The target is a bacterial RNA polymerase alpha subunit C-terminal domain-containing protein.

Target sequence: MSIRTCDRGHTYEKKSDCPTCPICEKERKPERGFLSTLSAPARRALENQGVHSLEELSAYSEKEILKLHGLGKSSIPKLRAALGEKGLTFKD

Starting nanobody, numbered sequentially along the chain: QVQLVQSGGGLVQAGGSLRLSCAASVRLFGHFDFGWYRQAPGKQRELVADITPFSDANYADSGKGRFTISRDNAKNTVYLQMNRLKPEDTAVYYCHAKNRVYPSDQAWGQGTQVTVSS

All structures and binding outcomes here are computed predictions rather than measurements.

## Step 1: D105E

D105E in the binder's CDR3 likely leaves binding on par with the starting design, which remains our reference. D105 has no steady contact with the target. Glutamate offers the same charge with more reach, but the variant has no reliable pose in which to judge it.

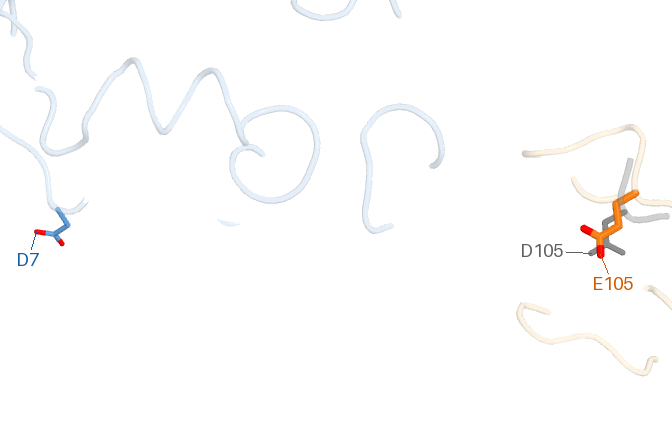
D105E near target D7, with the old side chain in gray, the new one in orange and target residues in blue. The close-ups each come from a single predicted structure, whose polar contacts are dashed; some don't hold up in repeat predictions, and the text doesn't count them.

## Step 2: F54T

Predicted affinity declines with F54T in CDR2, so the mutation is dropped. F54 lies against target Q49, Y60, E64, K67 and L68. The threonine variant cannot be placed with confidence, but a small polar side chain may be a poor substitute for a nonpolar ring here.

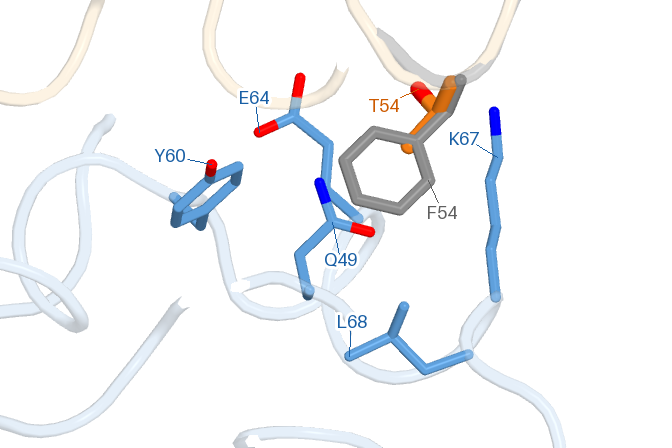
F54T laid onto the earlier pose, with target Q49, Y60, E64, K67 and L68.

## Step 3: R100N+V101S

Against the reference, R100N+V101S lowers predicted affinity. In CDR3, R100 forms a salt bridge with target E64 and a hydrogen bond to the backbone of A59, while V101 rests on target E56. The pair removes both a charge and a nonpolar surface, and leaves the pose uncertain. Either loss could matter, and both original residues stay.

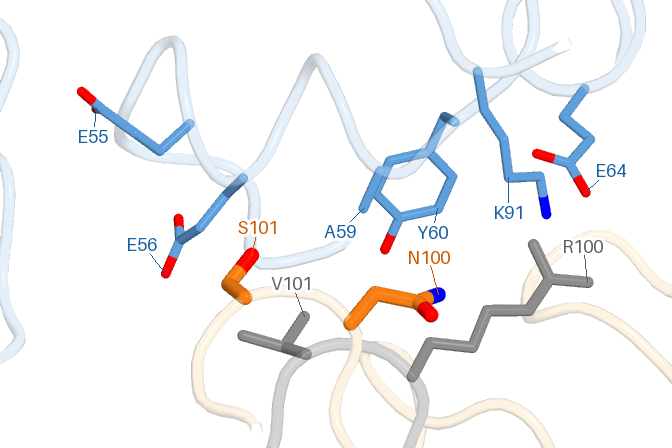
R100N+V101S with target E55, E56, A59, Y60, E64 and K91.

## Step 4: Y102D

Y102D in CDR3 likely binds about as well as the reference and is not kept. The tyrosine only grazes target E56, and the aspartate finds no lasting partner, so the ring seems to contribute little.

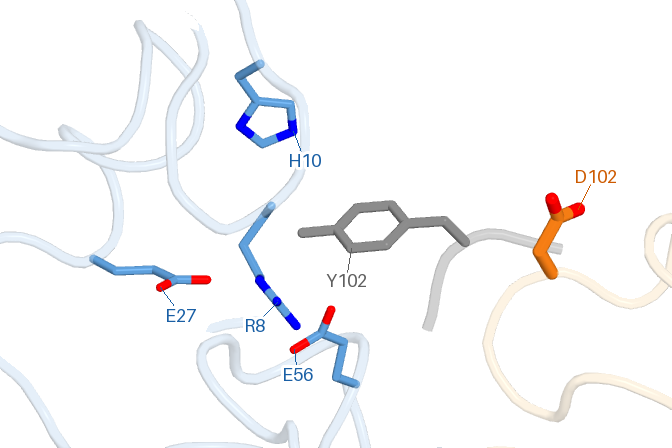
Y102D with target R8, H10, E27 and E56.

## Step 5: L28P

The prediction for L28P in CDR1 shows no real departure from the reference. Leucine just brushes target G50, and proline has no steady contact. The loop appears to tolerate this more constrained residue without benefiting, so L28 stays.

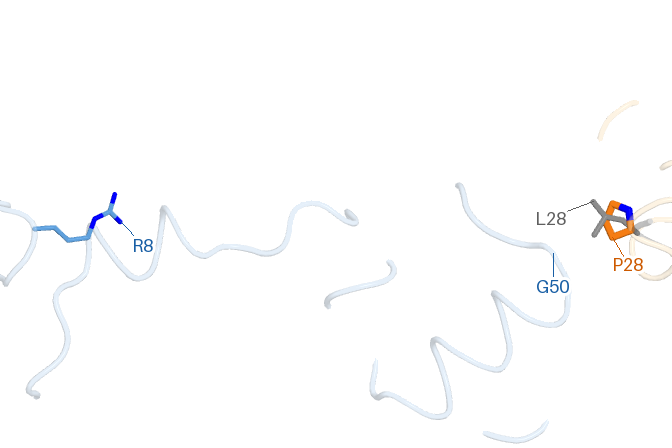
L28P with target R8 and G50.

## Step 6: F54V

With the reference as the baseline, F54V raises predicted affinity sharply and becomes the new reference. Valine gives up the ring's contacts with target Q49 and L68 but still packs against Y60, E64 and K67. Binder P53 gains a backbone hydrogen bond to target Q49 and settles against Y60, while binder R100 now leans on target A59.

The smaller side chain plausibly lets its neighbors seat better. Size alone cannot explain it, because threonine has nearly the same shape and fared poorly. Having a methyl in place of that hydroxyl seems to matter.

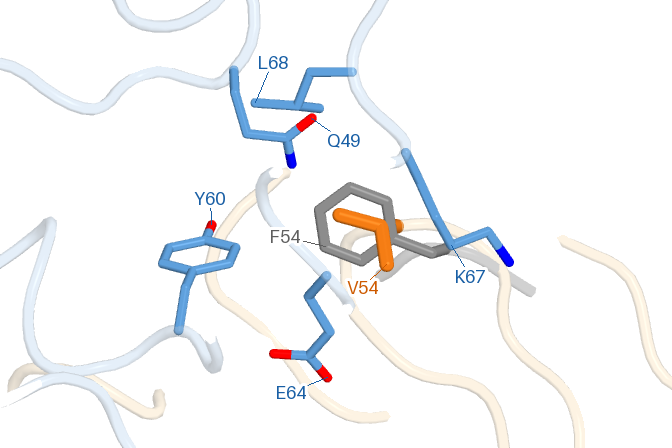
F54V with target Q49, Y60, E64, K67 and L68.

## Step 7: L28F

L28F likely makes a poorer binder and is set aside. Neither residue holds a steady contact with the target, but nearby binder H31 loses its packing against target Y60. The bulky ring may disturb CDR1 indirectly.

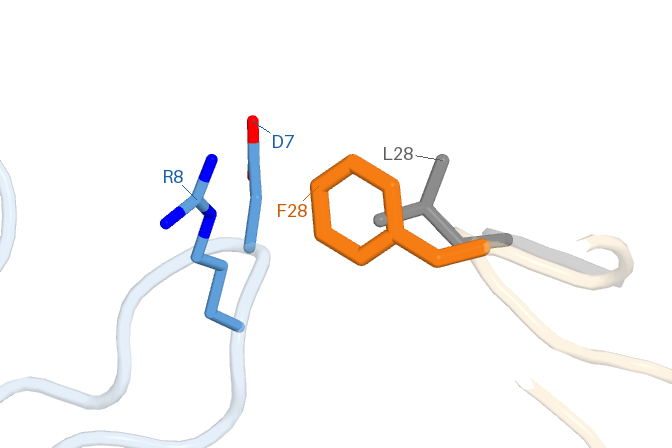
L28F with target D7 and R8.

## Step 8: H31N

Predicted affinity falls steeply with H31N in CDR1, so histidine stays. H31 hydrogen-bonds to target Y60 and the backbone of G50, and packs against the loop residues G50, V51 and Y60. Asparagine preserves the hydrogen bonds but loses the packing, which suggests that the ring's flat surface is a large part of its value.

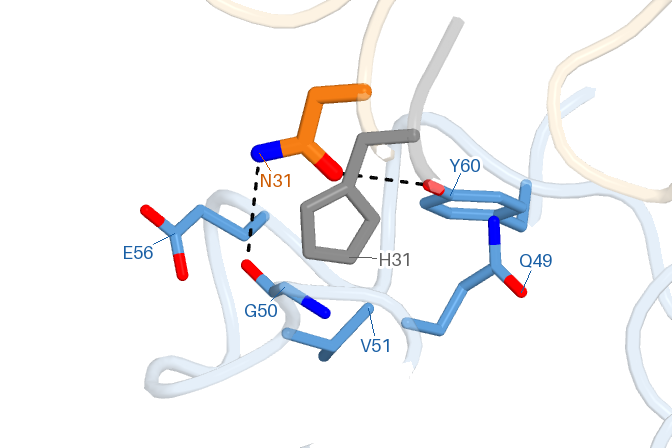
H31N with target Q49, G50, V51, E56 and Y60.

## Step 9: T52S+V54F

Relative to the reference, T52S+V54F in CDR2 greatly lowers predicted affinity and is discarded. Binder T52 only skims target E64, whereas V54 sits against Y60, E64 and K67. No dependable pose emerges for the variant. Restoring phenylalanine undoes step 6 and could explain the drop, but serine's share is unknown.

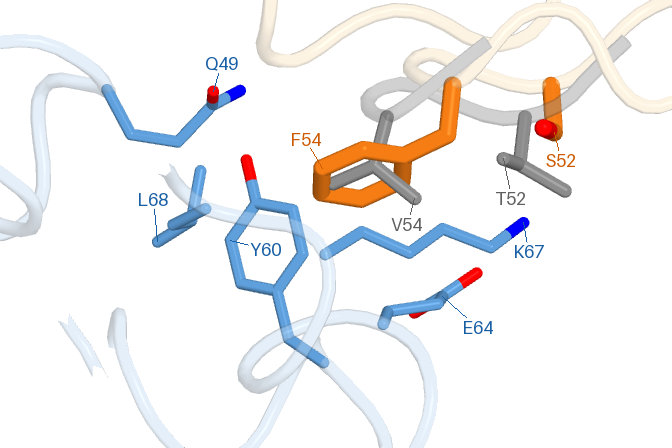
T52S+V54F with target Q49, Y60, E64, K67 and L68.

## Step 10: P53L

P53L in CDR2 is likely a weaker binder than the reference, so proline stays. Leucine keeps both the backbone hydrogen bond to target Q49 and the packing on Y60. Elsewhere, binder G30 loses its backbone hydrogen bond to target Y60, while binder H31 and Y102 gain contacts with target E56 and R8, respectively. These mixed shifts do not clearly explain the result, though proline's rigidity may help shape the loop.

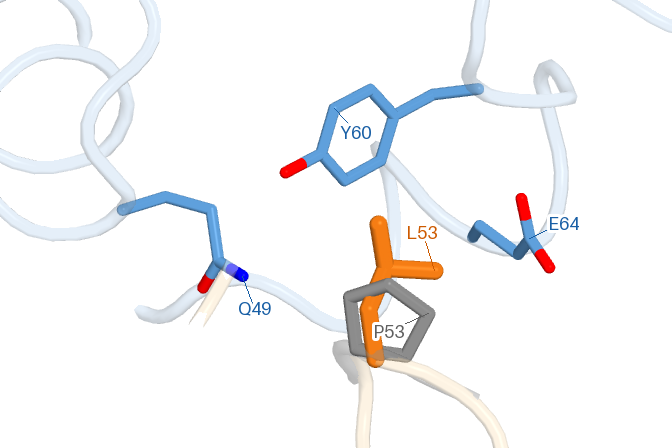
P53L with target Q49, Y60 and E64.

## Step 11: H31D

H31D brings a large decline in predicted affinity and is not kept. The variant has no trustworthy pose. Like asparagine, aspartate lacks the ring that fits against target G50, V51 and Y60, and its negative charge may be costly to bury there.

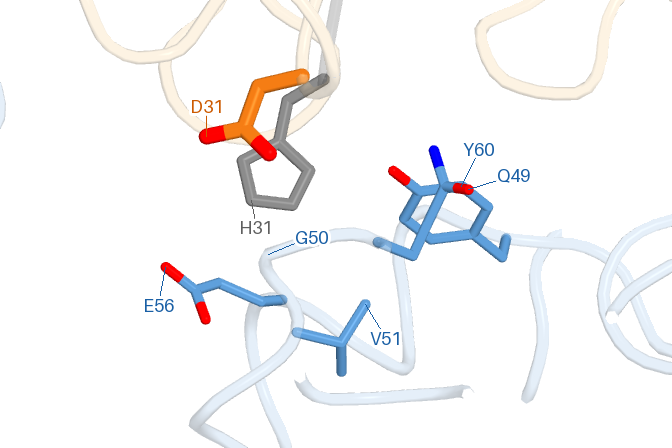
H31D laid onto the earlier pose, with target Q49, G50, V51, E56 and Y60.

## Step 12: V54N+Y102N

Compared with the reference, V54N+Y102N cuts predicted affinity heavily and is dropped. The binding pose becomes uncertain. Binder Y102 had no steady contact, whereas V54 packed against target Y60, E64 and K67. A polar residue at 54 is the likelier problem, echoing threonine, but this step cannot separate the mutations.

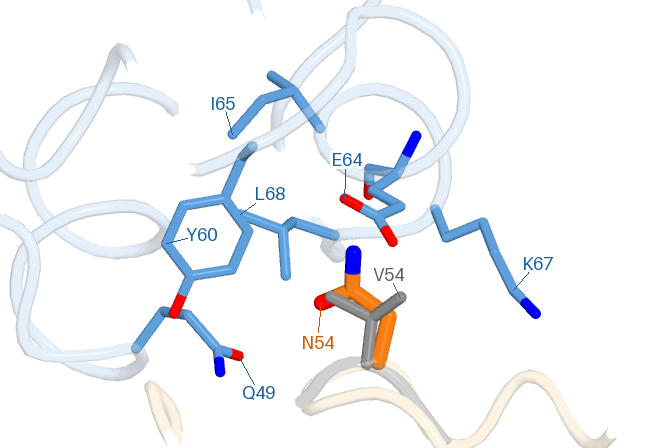
V54N laid onto the earlier pose, with target Q49, Y60, E64, I65, K67 and L68.

## Step 13: G30I

G30I in CDR1 likely makes a better binder and becomes the reference. Glycine's backbone hydrogen bonds to target Q49 and Y60 give way to isoleucine packing against Q49, on a target helix. The added nonpolar surface apparently outweighs the lost bonds, since even a polar residue like glutamine has methylene groups to pack against.

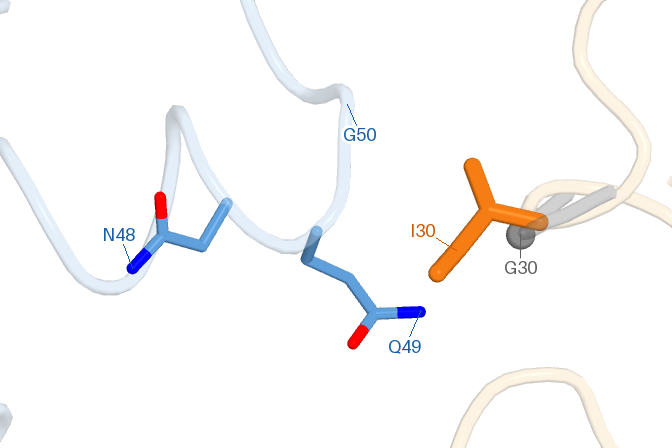
G30I with target N48, Q49 and G50.

## Step 14: D56T+Y102R

Predicted affinity improves with D56T+Y102R, and both mutations carry forward. In CDR2, D56 packed against target K67 and formed a salt bridge with it, which threonine replaces with a hydrogen bond. Binder position 102 has no steady contact before or after. The pair makes the binder more positive, which might suit the acidic target residues E56 and E64, but neither mutation can be credited alone.

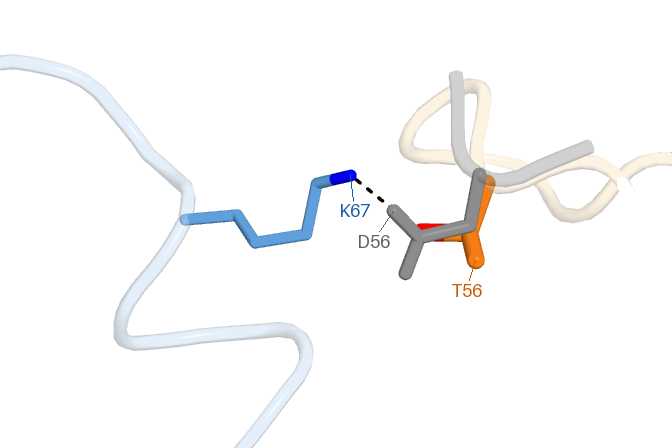
D56T with target K67.

## Step 15: V54F+T56D

Against this new reference, V54F+T56D lowers predicted affinity by a wide margin and is rejected. Phenylalanine again reaches target Q49 and L68, and aspartate restores the salt bridge to K67. However, binder P53 loses its backbone hydrogen bond to target Q49. This mirrors step 6 and fits the idea that the ring keeps CDR2 from seating well, although aspartate may also contribute.

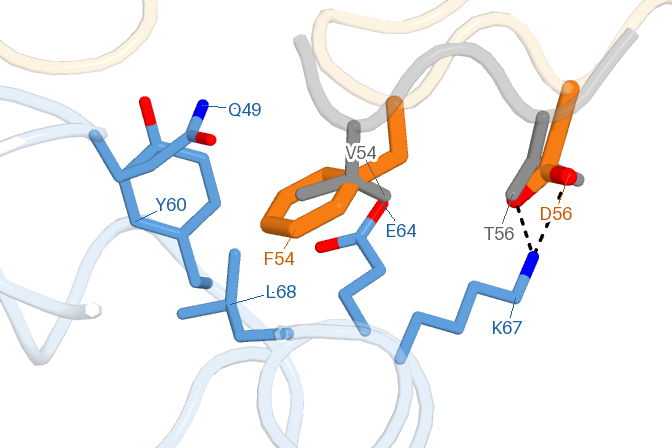
V54F+T56D with target Q49, Y60, E64, K67 and L68.

## Step 16: V101H+R102Y

V101H+R102Y in CDR3 likely binds far more weakly, so the reference stands. V101 rested on target E56, R102 had no steady partner, and the variant cannot be positioned reliably. Histidine may fit poorly where valine sat, or losing arginine's charge may hurt.

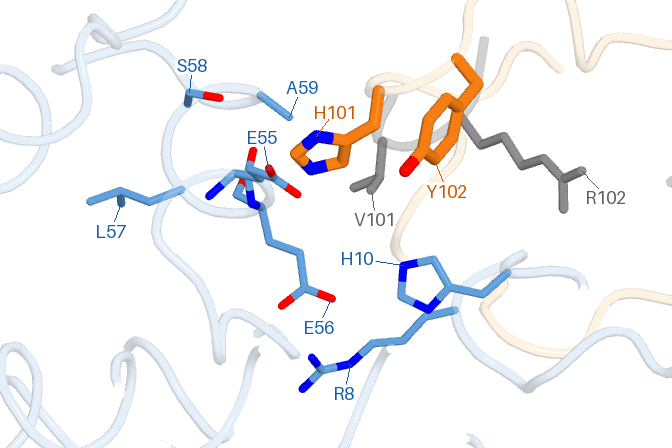
V101H+R102Y laid onto the earlier pose, with target R8, H10, E55, E56, L57, S58 and A59.

## Step 17: V54Y

The prediction for V54Y is a steep decline from the reference, and valine stays. The tyrosine variant has no convincing pose. Its side chain combines bulk with a hydroxyl, and both traits appear unwelcome where valine meets target Y60, E64 and K67.

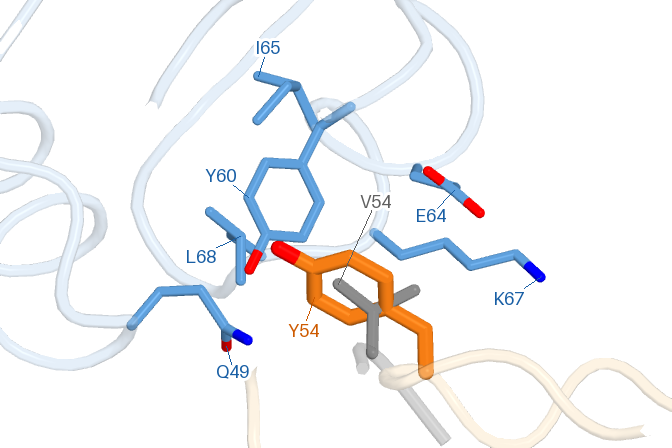
V54Y with target Q49, Y60, E64, I65, K67 and L68.

## Step 18: L28G+N99S

With the reference as the baseline, L28G+N99S raises predicted affinity, and both mutations are kept. Neither position 28 in CDR1 nor 99 in CDR3 holds a steady target contact before or after, so the contacts do not explain the gain. Smaller residues might let the loops settle more comfortably, but their separate effects are unknown.

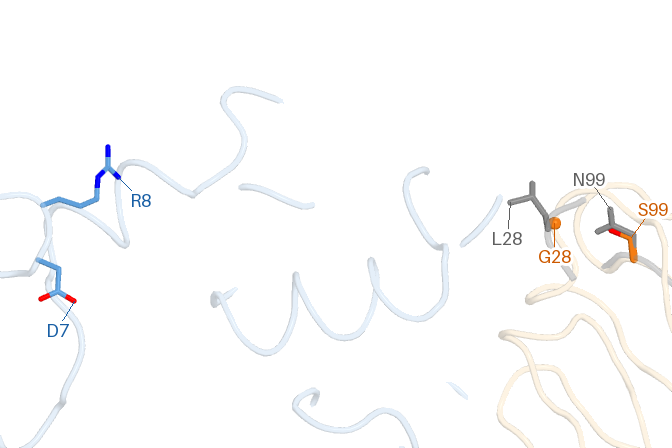
L28G+N99S with target D7 and R8.

## The final design

The best design overall carries L28G+G30I+F54V+D56T+N99S+Y102R. It has a confidently modelled interface and is predicted to bind far better than the starting nanobody.

Final sequence: QVQLVQSGGGLVQAGGSLRLSCAASVRGFIHFDFGWYRQAPGKQRELVADITPVSTANYADSGKGRFTISRDNAKNTVYLQMNRLKPEDTAVYYCHAKSRVRPSDQAWGQGTQVTVSS

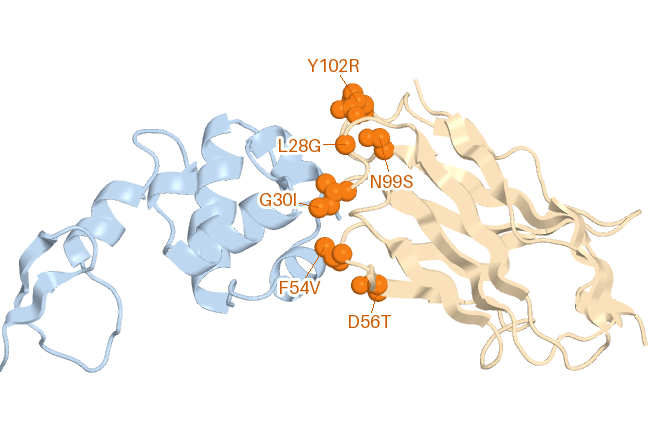
The final complex, with the target in pale blue, the binder in pale orange and side chains that differ from the start as orange spheres.

## What this target wants

The predictions favor a close fit around target Y60, with all three CDRs contributing to the interface. In CDR1, they favor a nonpolar isoleucine at 30 against target Q49, and a histidine at 31 that both packs and hydrogen-bonds with target G50 and Y60.

In CDR2, they favor a small nonpolar valine at 54 against target Y60, E64 and K67, beside a proline at 53 whose backbone bonds to target Q49. Threonine at 56 serves as a neutral partner for target K67, though its benefit was seen only together with R102.

In CDR3, they support keeping R100, which pairs with target E64 despite the nearby positive charge of K91, and V101 against target E56. The evidence here is less direct, since neither was changed alone.

The predictions argue against aromatic or polar residues at binder position 54, small polar replacements for H31, leucine at 53 and phenylalanine at 28. They also caution against judging a residue only by how much it touches: at 54, the side chain that reaches less of the target gives the better predicted binder.